# Designing a nanobody against an SseB domain protein from Listeria

The target is the enhanced serine sensitivity protein SseB C-terminal domain-containing protein of Listeria monocytogenes, possibly just one domain of it. The site spans strands, neighbouring helices and loops, and mixes hydrophobic and charged side chains.

Target sequence: FLEEEMLNIKSGEQLSIGLPENVPRLLENNLITYFEKNQKINSAYLLQILRRQRDKSLLLVVDFNGGEDEFQRMVRELEMSITTEDIFEVISLDTDFSKEITEGKTPIYNKQ

Starting nanobody (VHH): EVQLVESGGGLVQAGGSLRLSCVASGITVGRAILAWYRQPPGNERDWVATIVLDLTFYADSVKGRFTVSRDNAKNTLYLQMNSLEPEDTATYYCWDDVRRIWGQGTLVTVSS

Structure prediction before any mutation:
Amino acid sequence: FLEEEMLNIKSGEQLSIGLPENVPRLLENNLITYFEKNQKINSAYLLQILRRQRDKSLLLVVDFNGGEDEFQRMVRELEMSITTEDIFEVISLDTDFSKEITEGKTPIYNKQ
Amino acid sequence: EVQLVESGGGLVQAGGSLRLSCVASGITVGRAILAWYRQPPGNERDWVATIVLDLTFYADSVKGRFTVSRDNAKNTLYLQMNSLEPEDTATYYCWDDVRRIWGQGTLVTVSS
């Protein structure tokens, strides 16, 4: 589905990172449940890497208010909580790259 | 254990070209989110480029002159630098965005 649209656009350099069209409800619920329990998470973005390959490529970007050891523990806890697996990687919202790919996008979670 | 080792730095005249390498161990380069940063003398580290799967992202200051790429068989990340300017003088670092690991750096000096 998404791969077909990317193939119709252009090869290679037309690939991008954007909002996913379809997120399984179970994955979304599991993520939100975890985020609500971890007070160090201010917000999170679920993005999809749109590319020619048809691999599942969800990227979770987390605005995390904690140290590096705490972040790595959060990642491990997320991996144990998510059984459907389509998340490619989890990164922190603290680099130029992570800020560029989230700019102007709606997060899936904001701490109230 | 993840390790990143940069090489290929040196002295080059303005207008010249240079290719940097970052050999990785403990990760698969083709699946990683990897970046190049540079630290000019006496300054902070600046983002240069990021590669994730088939996607590449560049800082405005290097677009059109620098190309990030990888060789999955050699588990190596590359930075091809063309049309070098004295302002490109810096120590260049390889960075794994997920594991948050820096390489040791390789010095590039661009003479006028």

All structures and binding effects here are model predictions, not experimental findings. Numbering runs sequentially along each chain rather than following an antibody scheme, and every swap is in the binder. Each variant is made from the running best, initially the starting design, and compared with it.

## Phe57Ala

Would Phe57Ala make the binder better? Probably not; predicted binding is worse. In CDR2, Phe57 lies against target Ile17, Phe97 and Ile101, whereas alanine touches only target Leu15. Binder Leu55 also loses target Ile17. A new hydrogen bond from binder Asp97 to target Thr95 apparently cannot make up for uncovering this hydrophobic patch, so Phe57 stays.

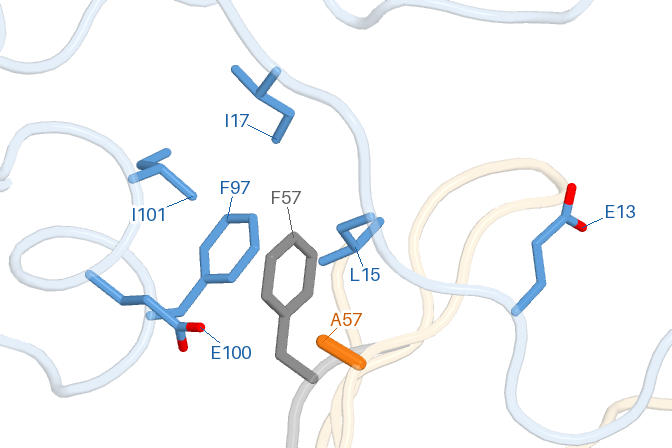
Phe57Ala near target Ile17, Phe97 and Ile101, with the old side chain gray, the new one orange and target residues blue. The close-ups each come from a single predicted structure, whose polar contacts are dashed; the discussion ignores those that don't recur across predictions.

## Leu53Glu

What consequence does Leu53Glu have for binding? Predicted binding becomes stronger. This CDR2 leucine rests on target Ile49 and Phe88; glutamate instead lies along target Arg51 and forms a salt bridge with it. Nearby, binder Ile33 trades target Phe88 and Glu89 for Leu59. The charge pair seems worth more than the lost hydrophobic contacts, and the variant becomes the running best.

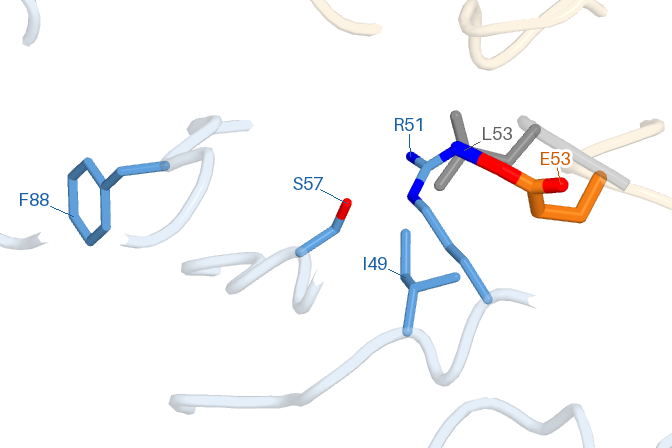
Leu53Glu with target Ile49, Arg51, Ser57 and Phe88.

## Arg100Glu

Is the Arg100Glu variant worth pursuing? No, it is predicted to bind far worse. Arg100, in CDR3, sits against target Glu68 and Phe71 and makes salt bridges to target Glu68 and Asp94. With glutamate, the binder cannot be placed reliably. A negative charge facing two acids is a likely cause, and the swap is dropped.

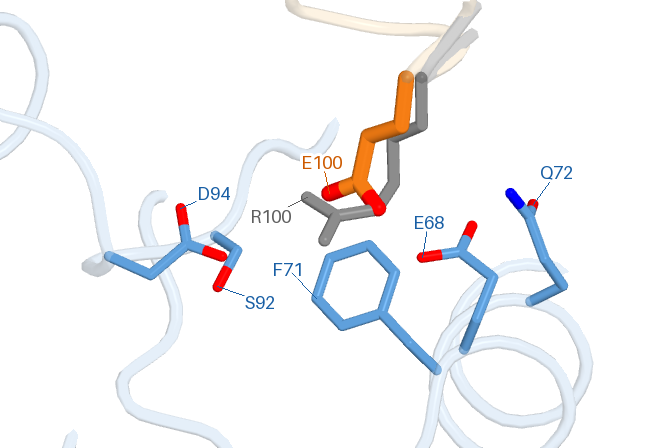
Arg100Glu overlaid on the earlier pose, near target Glu68, Phe71 and Asp94.

## Arg31Ser and Arg100Glu

Do Arg31Ser and Arg100Glu together reduce affinity? Yes, predicted affinity falls sharply. In CDR1, Arg31 pairs with target Asp55 but also sits near the like charge of target Arg51. Serine would remove both the attraction and the repulsion, yet the complex again has no dependable pose. Arg100Glu does that alone, so little can be learned about the serine.

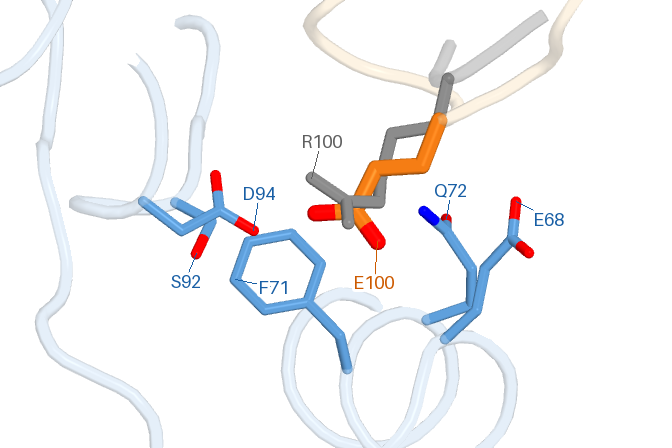
Arg100Glu with target Glu68, Phe71, Gln72 and Asp94.

## Thr50Phe, Asp97Met and Arg100Lys

Would Thr50Phe, Asp97Met and Arg100Lys be a gain or a loss? A large predicted loss. In the running best, Thr50 of CDR2 touches target Phe97, and Asp97 of CDR3 only grazes target Ile91, Thr95 and Phe97. The variant adds bulk at both positions and shortens the positive side chain at 100. Its placement is uncertain, and no single swap can be blamed.

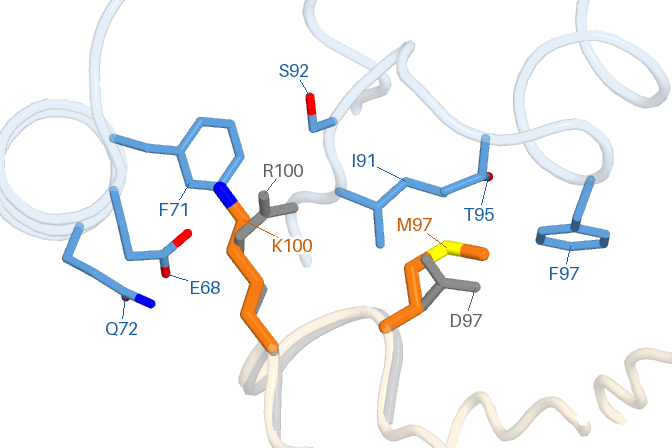
Arg100Lys and Asp97Met overlaid on the earlier pose, near target Glu68, Phe71, Ile91, Thr95 and Phe97.

## Ile33Tyr, Asp97Tyr and Arg100Lys

How does the variant with Ile33Tyr, Asp97Tyr and Arg100Lys fare against the running best? It fares far worse in the prediction. In CDR1, Tyr33 keeps target Leu59 and adds Ile49 and Glu89, but gives up Phe97. Tyr97 presses on the residues that aspartate grazed, while Lys100 keeps only the salt bridge to target Asp94.

The binder shifts, gaining a backbone hydrogen bond from Val98 to target Gln72, but Trp47 leaves target Phe97 and Phe57 leaves target Ile101. The two rings may displace it, though the lost salt bridge could matter too.

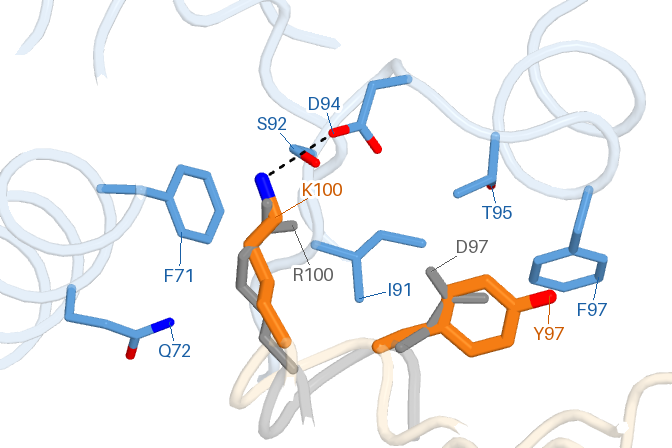
Arg100Lys and Asp97Tyr with target Phe71, Ile91, Asp94, Thr95 and Phe97.

## Thr50Ile

Would Thr50Ile make the binder better? Probably not; predicted binding is far worse. Threonine touches target Phe97, and a more hydrophobic residue might seem a natural partner for that ring. Yet isoleucine alone leaves the binder without a trustworthy pose. The space may be too tight for a larger side chain, which would also fit the variant carrying Thr50Phe.

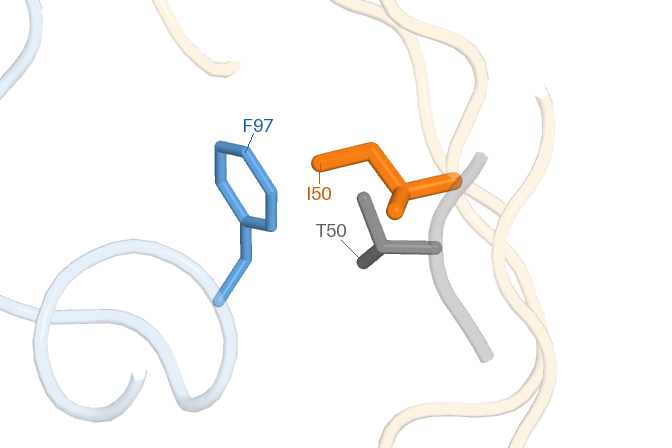
Thr50Ile beside target Phe97.

## Ile33Leu, Asp54Tyr and Leu55Tyr

What do Ile33Leu, Asp54Tyr and Leu55Tyr do to binding? Predicted binding becomes much weaker. Leu33 keeps isoleucine's contacts with target Leu59 and Phe97. In CDR2, Tyr54 rests against target Arg52 but cannot form aspartate's salt bridge, and Tyr55 retains target Ser16 while losing Ile17. These two losses are plausible causes, though neither is tested alone.

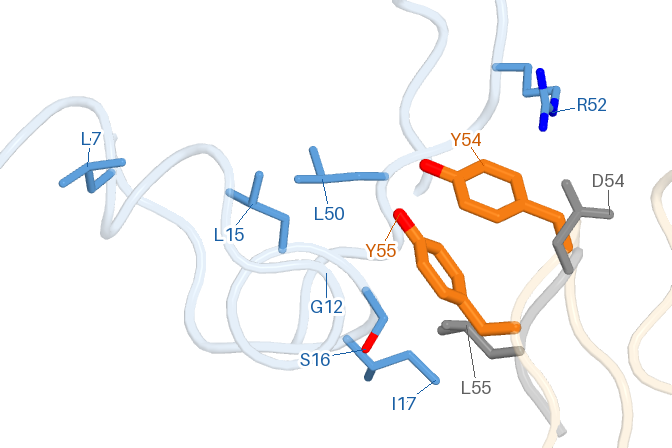
Leu55Tyr and Asp54Tyr with target Ser16, Ile17 and Arg52.

## Asp97Asn

Is the Asp97Asn variant worth pursuing? No, it is expected to bind worse. Asparagine removes the charge without adding reach, still brushing target Ile91 and Thr95 but no longer Phe97. Binder Arg100 loses target Phe71, Trp95 gains target Thr95, and Ile33 moves from target Leu59 to Phe88 and Glu89. These mixed changes offer no clear explanation.

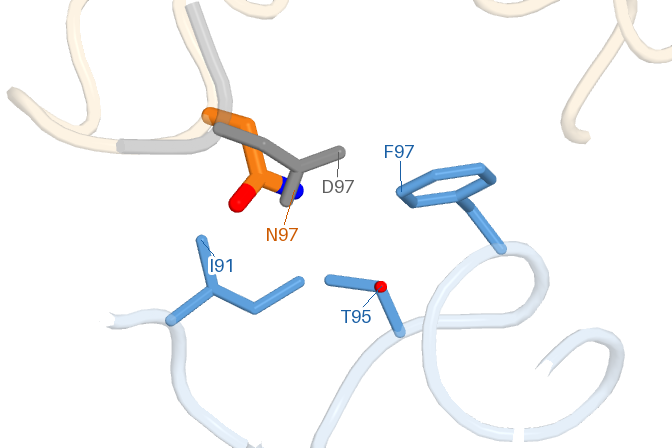
Asp97Asn with target Ile91, Thr95 and Phe97.

## Asp54Ser, Leu55Phe and Arg100Tyr

Do Asp54Ser, Leu55Phe and Arg100Tyr lower affinity? Yes, modelled affinity drops steeply, and no reliable pose emerges. The swaps remove the charges that pair with target Arg52, Glu68 and Asp94, and put a ring where leucine meets target Ser16 and Ile17. Losing salt bridges in two loops at once may be too much.

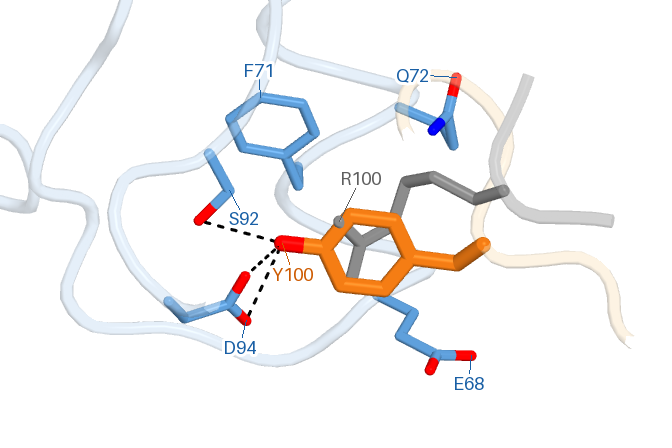
Arg100Tyr with target Glu68, Phe71, Gln72 and Asp94.

## Thr50Asn, Tyr58Thr and Arg100Thr

Would Thr50Asn, Tyr58Thr and Arg100Thr be a gain or a loss? A heavy loss is predicted. Tyr58, in CDR2, has no consistent contact with the target, but the other swaps alter the residue beside target Phe97 and remove the charge facing target Glu68 and Asp94. Either could account for a binder that the model cannot position with confidence.

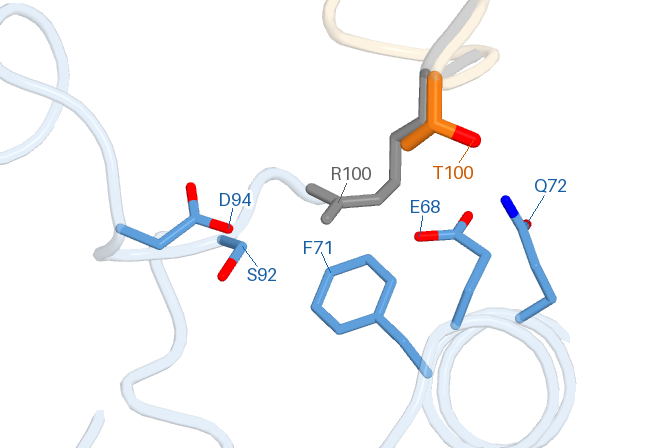
Arg100Thr overlaid on the earlier pose, near target Glu68, Phe71 and Asp94.

## Thr50Ser, Phe57Met and Asp97Gln

How does the variant with Thr50Ser, Phe57Met and Asp97Gln compare with the running best? It is predicted to fare better. The smaller Ser50 still touches target Phe97. Met57 keeps that ring too, exchanging target Ile17 and Ile101 for Glu100. Gln97, one carbon longer than aspartate, settles against target Ile91 and hydrogen-bonds to Thr95.

The pose shifts: binder Trp95 gains target Thr95, while Trp47 loses target Phe97 and Leu55 loses target Ser16. Extra reach at 97 and less bulk at 50 may both help, but the credit cannot be divided. All three swaps enter the running best.

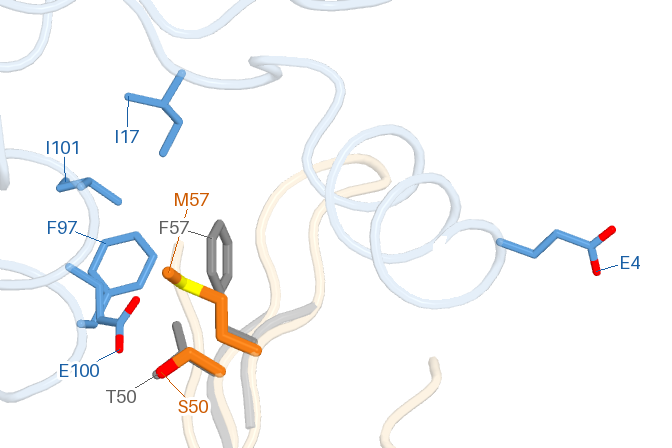
Phe57Met and Thr50Ser with target Ile17, Phe97, Glu100 and Ile101.

## Arg100Tyr

Would Arg100Tyr on its own improve the binder? Probably not; predicted binding is worse. Tyrosine keeps contact with target Glu68 and Phe71 and adds Gln72, and binder Gln97 gains a hydrogen bond to target Ser98. Both salt bridges disappear, however. This single swap suggests that filling the space does not replace arginine's charge.

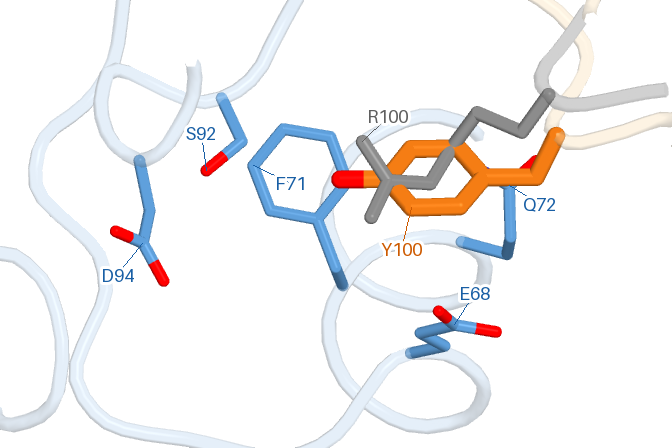
Arg100Tyr with target Glu68, Phe71, Gln72 and Asp94.

## Ile33Asn and Arg100Ser

What consequence do Ile33Asn and Arg100Ser have for binding? It becomes far weaker in the model, with no settled pose. Asparagine puts a polar group where isoleucine meets target Leu59 and Phe97, and serine offers neither arginine's reach nor its charge. Both could contribute, and neither is kept.

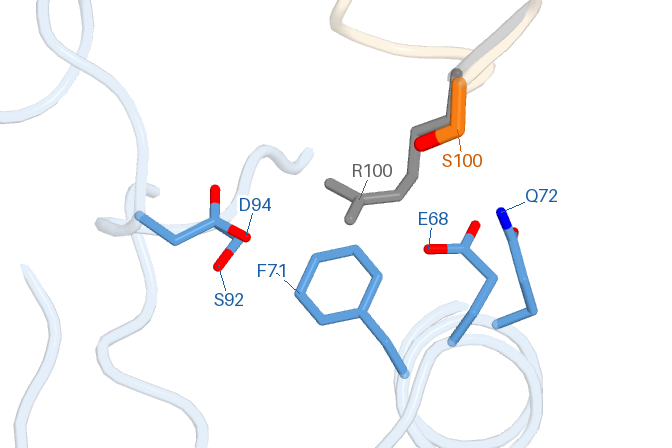
Arg100Ser overlaid on the earlier pose, near target Glu68, Phe71 and Asp94.

## Arg31Trp and Gln97Glu

Is the variant with Arg31Trp and Gln97Glu worth pursuing? Yes, it is predicted to bind better. Trp31 keeps the backbone hydrogen bond and contact with target Arg51 and spreads onto target Ser57 and Ile87. It gives up the salt bridge to target Asp55 but ends the repulsion from Arg51, whose flat charged group can suit an aromatic neighbour.

Glu97 retains target Ile91 and the hydrogen bond to Thr95, and now also nestles against Thr95 and Phe97, while binder Trp95 loses target Thr95. Either swap could drive the gain, and both join the running best.

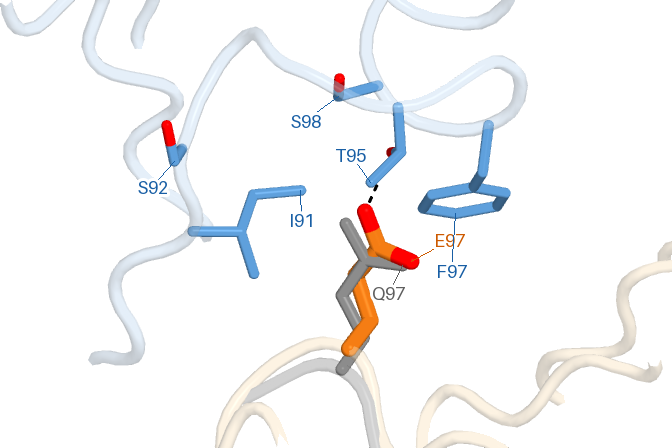
Gln97Glu with target Ile91, Thr95 and Phe97.

## Trp31Ser and Glu97Gln

Do Trp31Ser and Glu97Gln reduce affinity? Yes, predicted affinity decreases. Ser31 keeps only the backbone hydrogen bond to target Arg51, and Gln97 returns to its narrower set of contacts. Binder Trp95 regains target Thr95, but Val98 loses target Ile91 and Arg100 loses its salt bridge to target Asp94. The result supports keeping Trp31 and Glu97 without separating their effects.

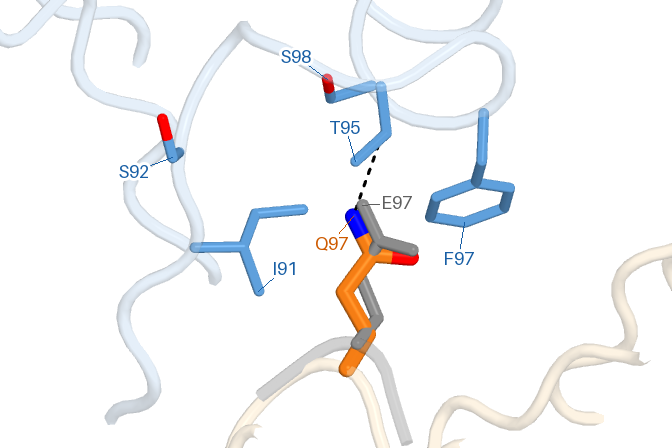
Glu97Gln with target Ile91, Thr95 and Phe97.

## Glu97Lys

Would Glu97Lys be a gain or a loss? A large loss, according to the model, which finds no convincing pose. Glutamate fits among target Ile91, Thr95 and Phe97 and can accept a hydrogen bond from Thr95. Lysine is longer, positive and unable to accept one, and any of these differences could spoil the fit.

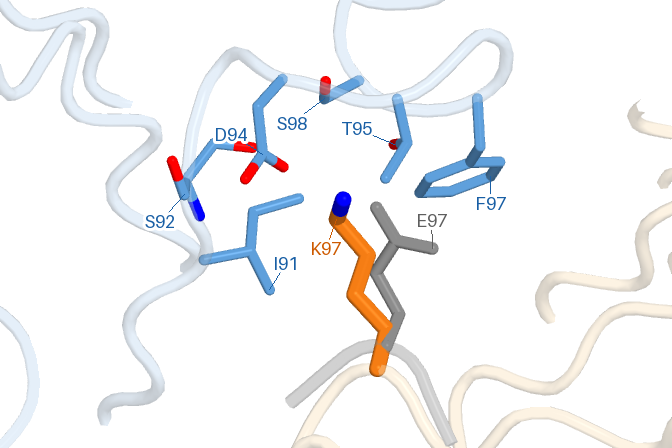
Glu97Lys overlaid on the earlier pose, near target Ile91, Thr95 and Phe97.

## Asp54Asn, Val98Thr and Arg100Ile

How does the variant with Asp54Asn, Val98Thr and Arg100Ile fare? Its predicted binding is far worse. Asn54 loses the salt bridge to target Arg52 and finds no stable replacement. In CDR3, Thr98 keeps valine's contacts with target Glu89 and Ile91, while Ile100 touches only target Glu68. The missing charge pairs are the likeliest explanation, and the running best stands.

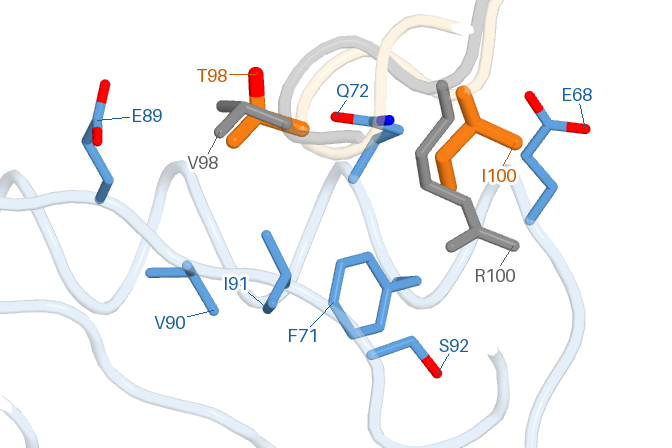
Arg100Ile and Val98Thr with target Glu68, Phe71, Glu89 and Ile91.

## What this target wants from a binder

The best design overall carries Arg31Trp, Thr50Ser, Leu53Glu, Phe57Met and Asp97Glu. It is predicted to bind far better than the starting nanobody, with a confidently modelled interface.

Final sequence: EVQLVESGGGLVQAGGSLRLSCVASGITVGWAILAWYRQPPGNERDWVASIVEDLTMYADSVKGRFTVSRDNAKNTLYLQMNSLEPEDTATYYCWDEVRRIWGQGTLVTVSS

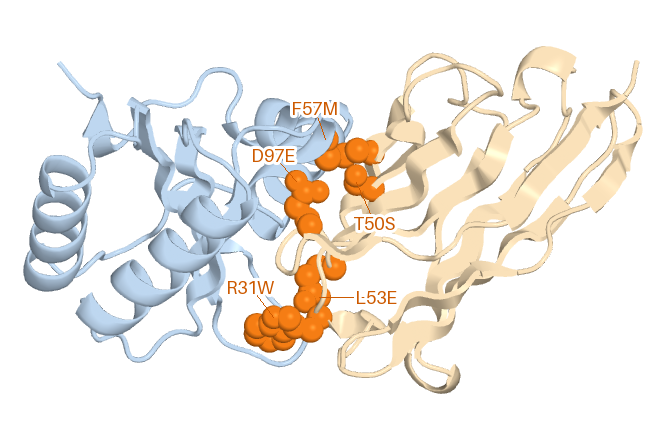
The final complex, with the target pale blue, the binder pale orange and side chains that differ from the start as orange spheres.

The predictions favor matched charges in two places. Binder Arg100 pairs with target Glu68 and Asp94, and every variant that replaces it fares worse. Binder Glu53 and Asp54 pair with target Arg51 and Arg52, with the evidence for Glu53 the more direct.

Around target Phe97, they favor a close fit: hydrophobic Ile33, small Ser50, a substantial nonpolar side chain such as Met57, and Glu97 reaching to target Thr95. Trp31 covers target Arg51, Ser57 and Ile87. Ser50, Met57, Trp31 and Glu97 are supported only in combination with other swaps. Binder Trp47, Val52, Leu55 and Val98 complete the interface against target Asp96, Ile49, Ile17 and Ile91, respectively.

The predictions argue against removing or reversing the charge at binder position 100, enlarging 50, trimming 57 to alanine, or placing asparagine or lysine at 97. Less certainly, they also disfavor neutralizing 54, tyrosine or asparagine at 33, and aromatic rings at 55.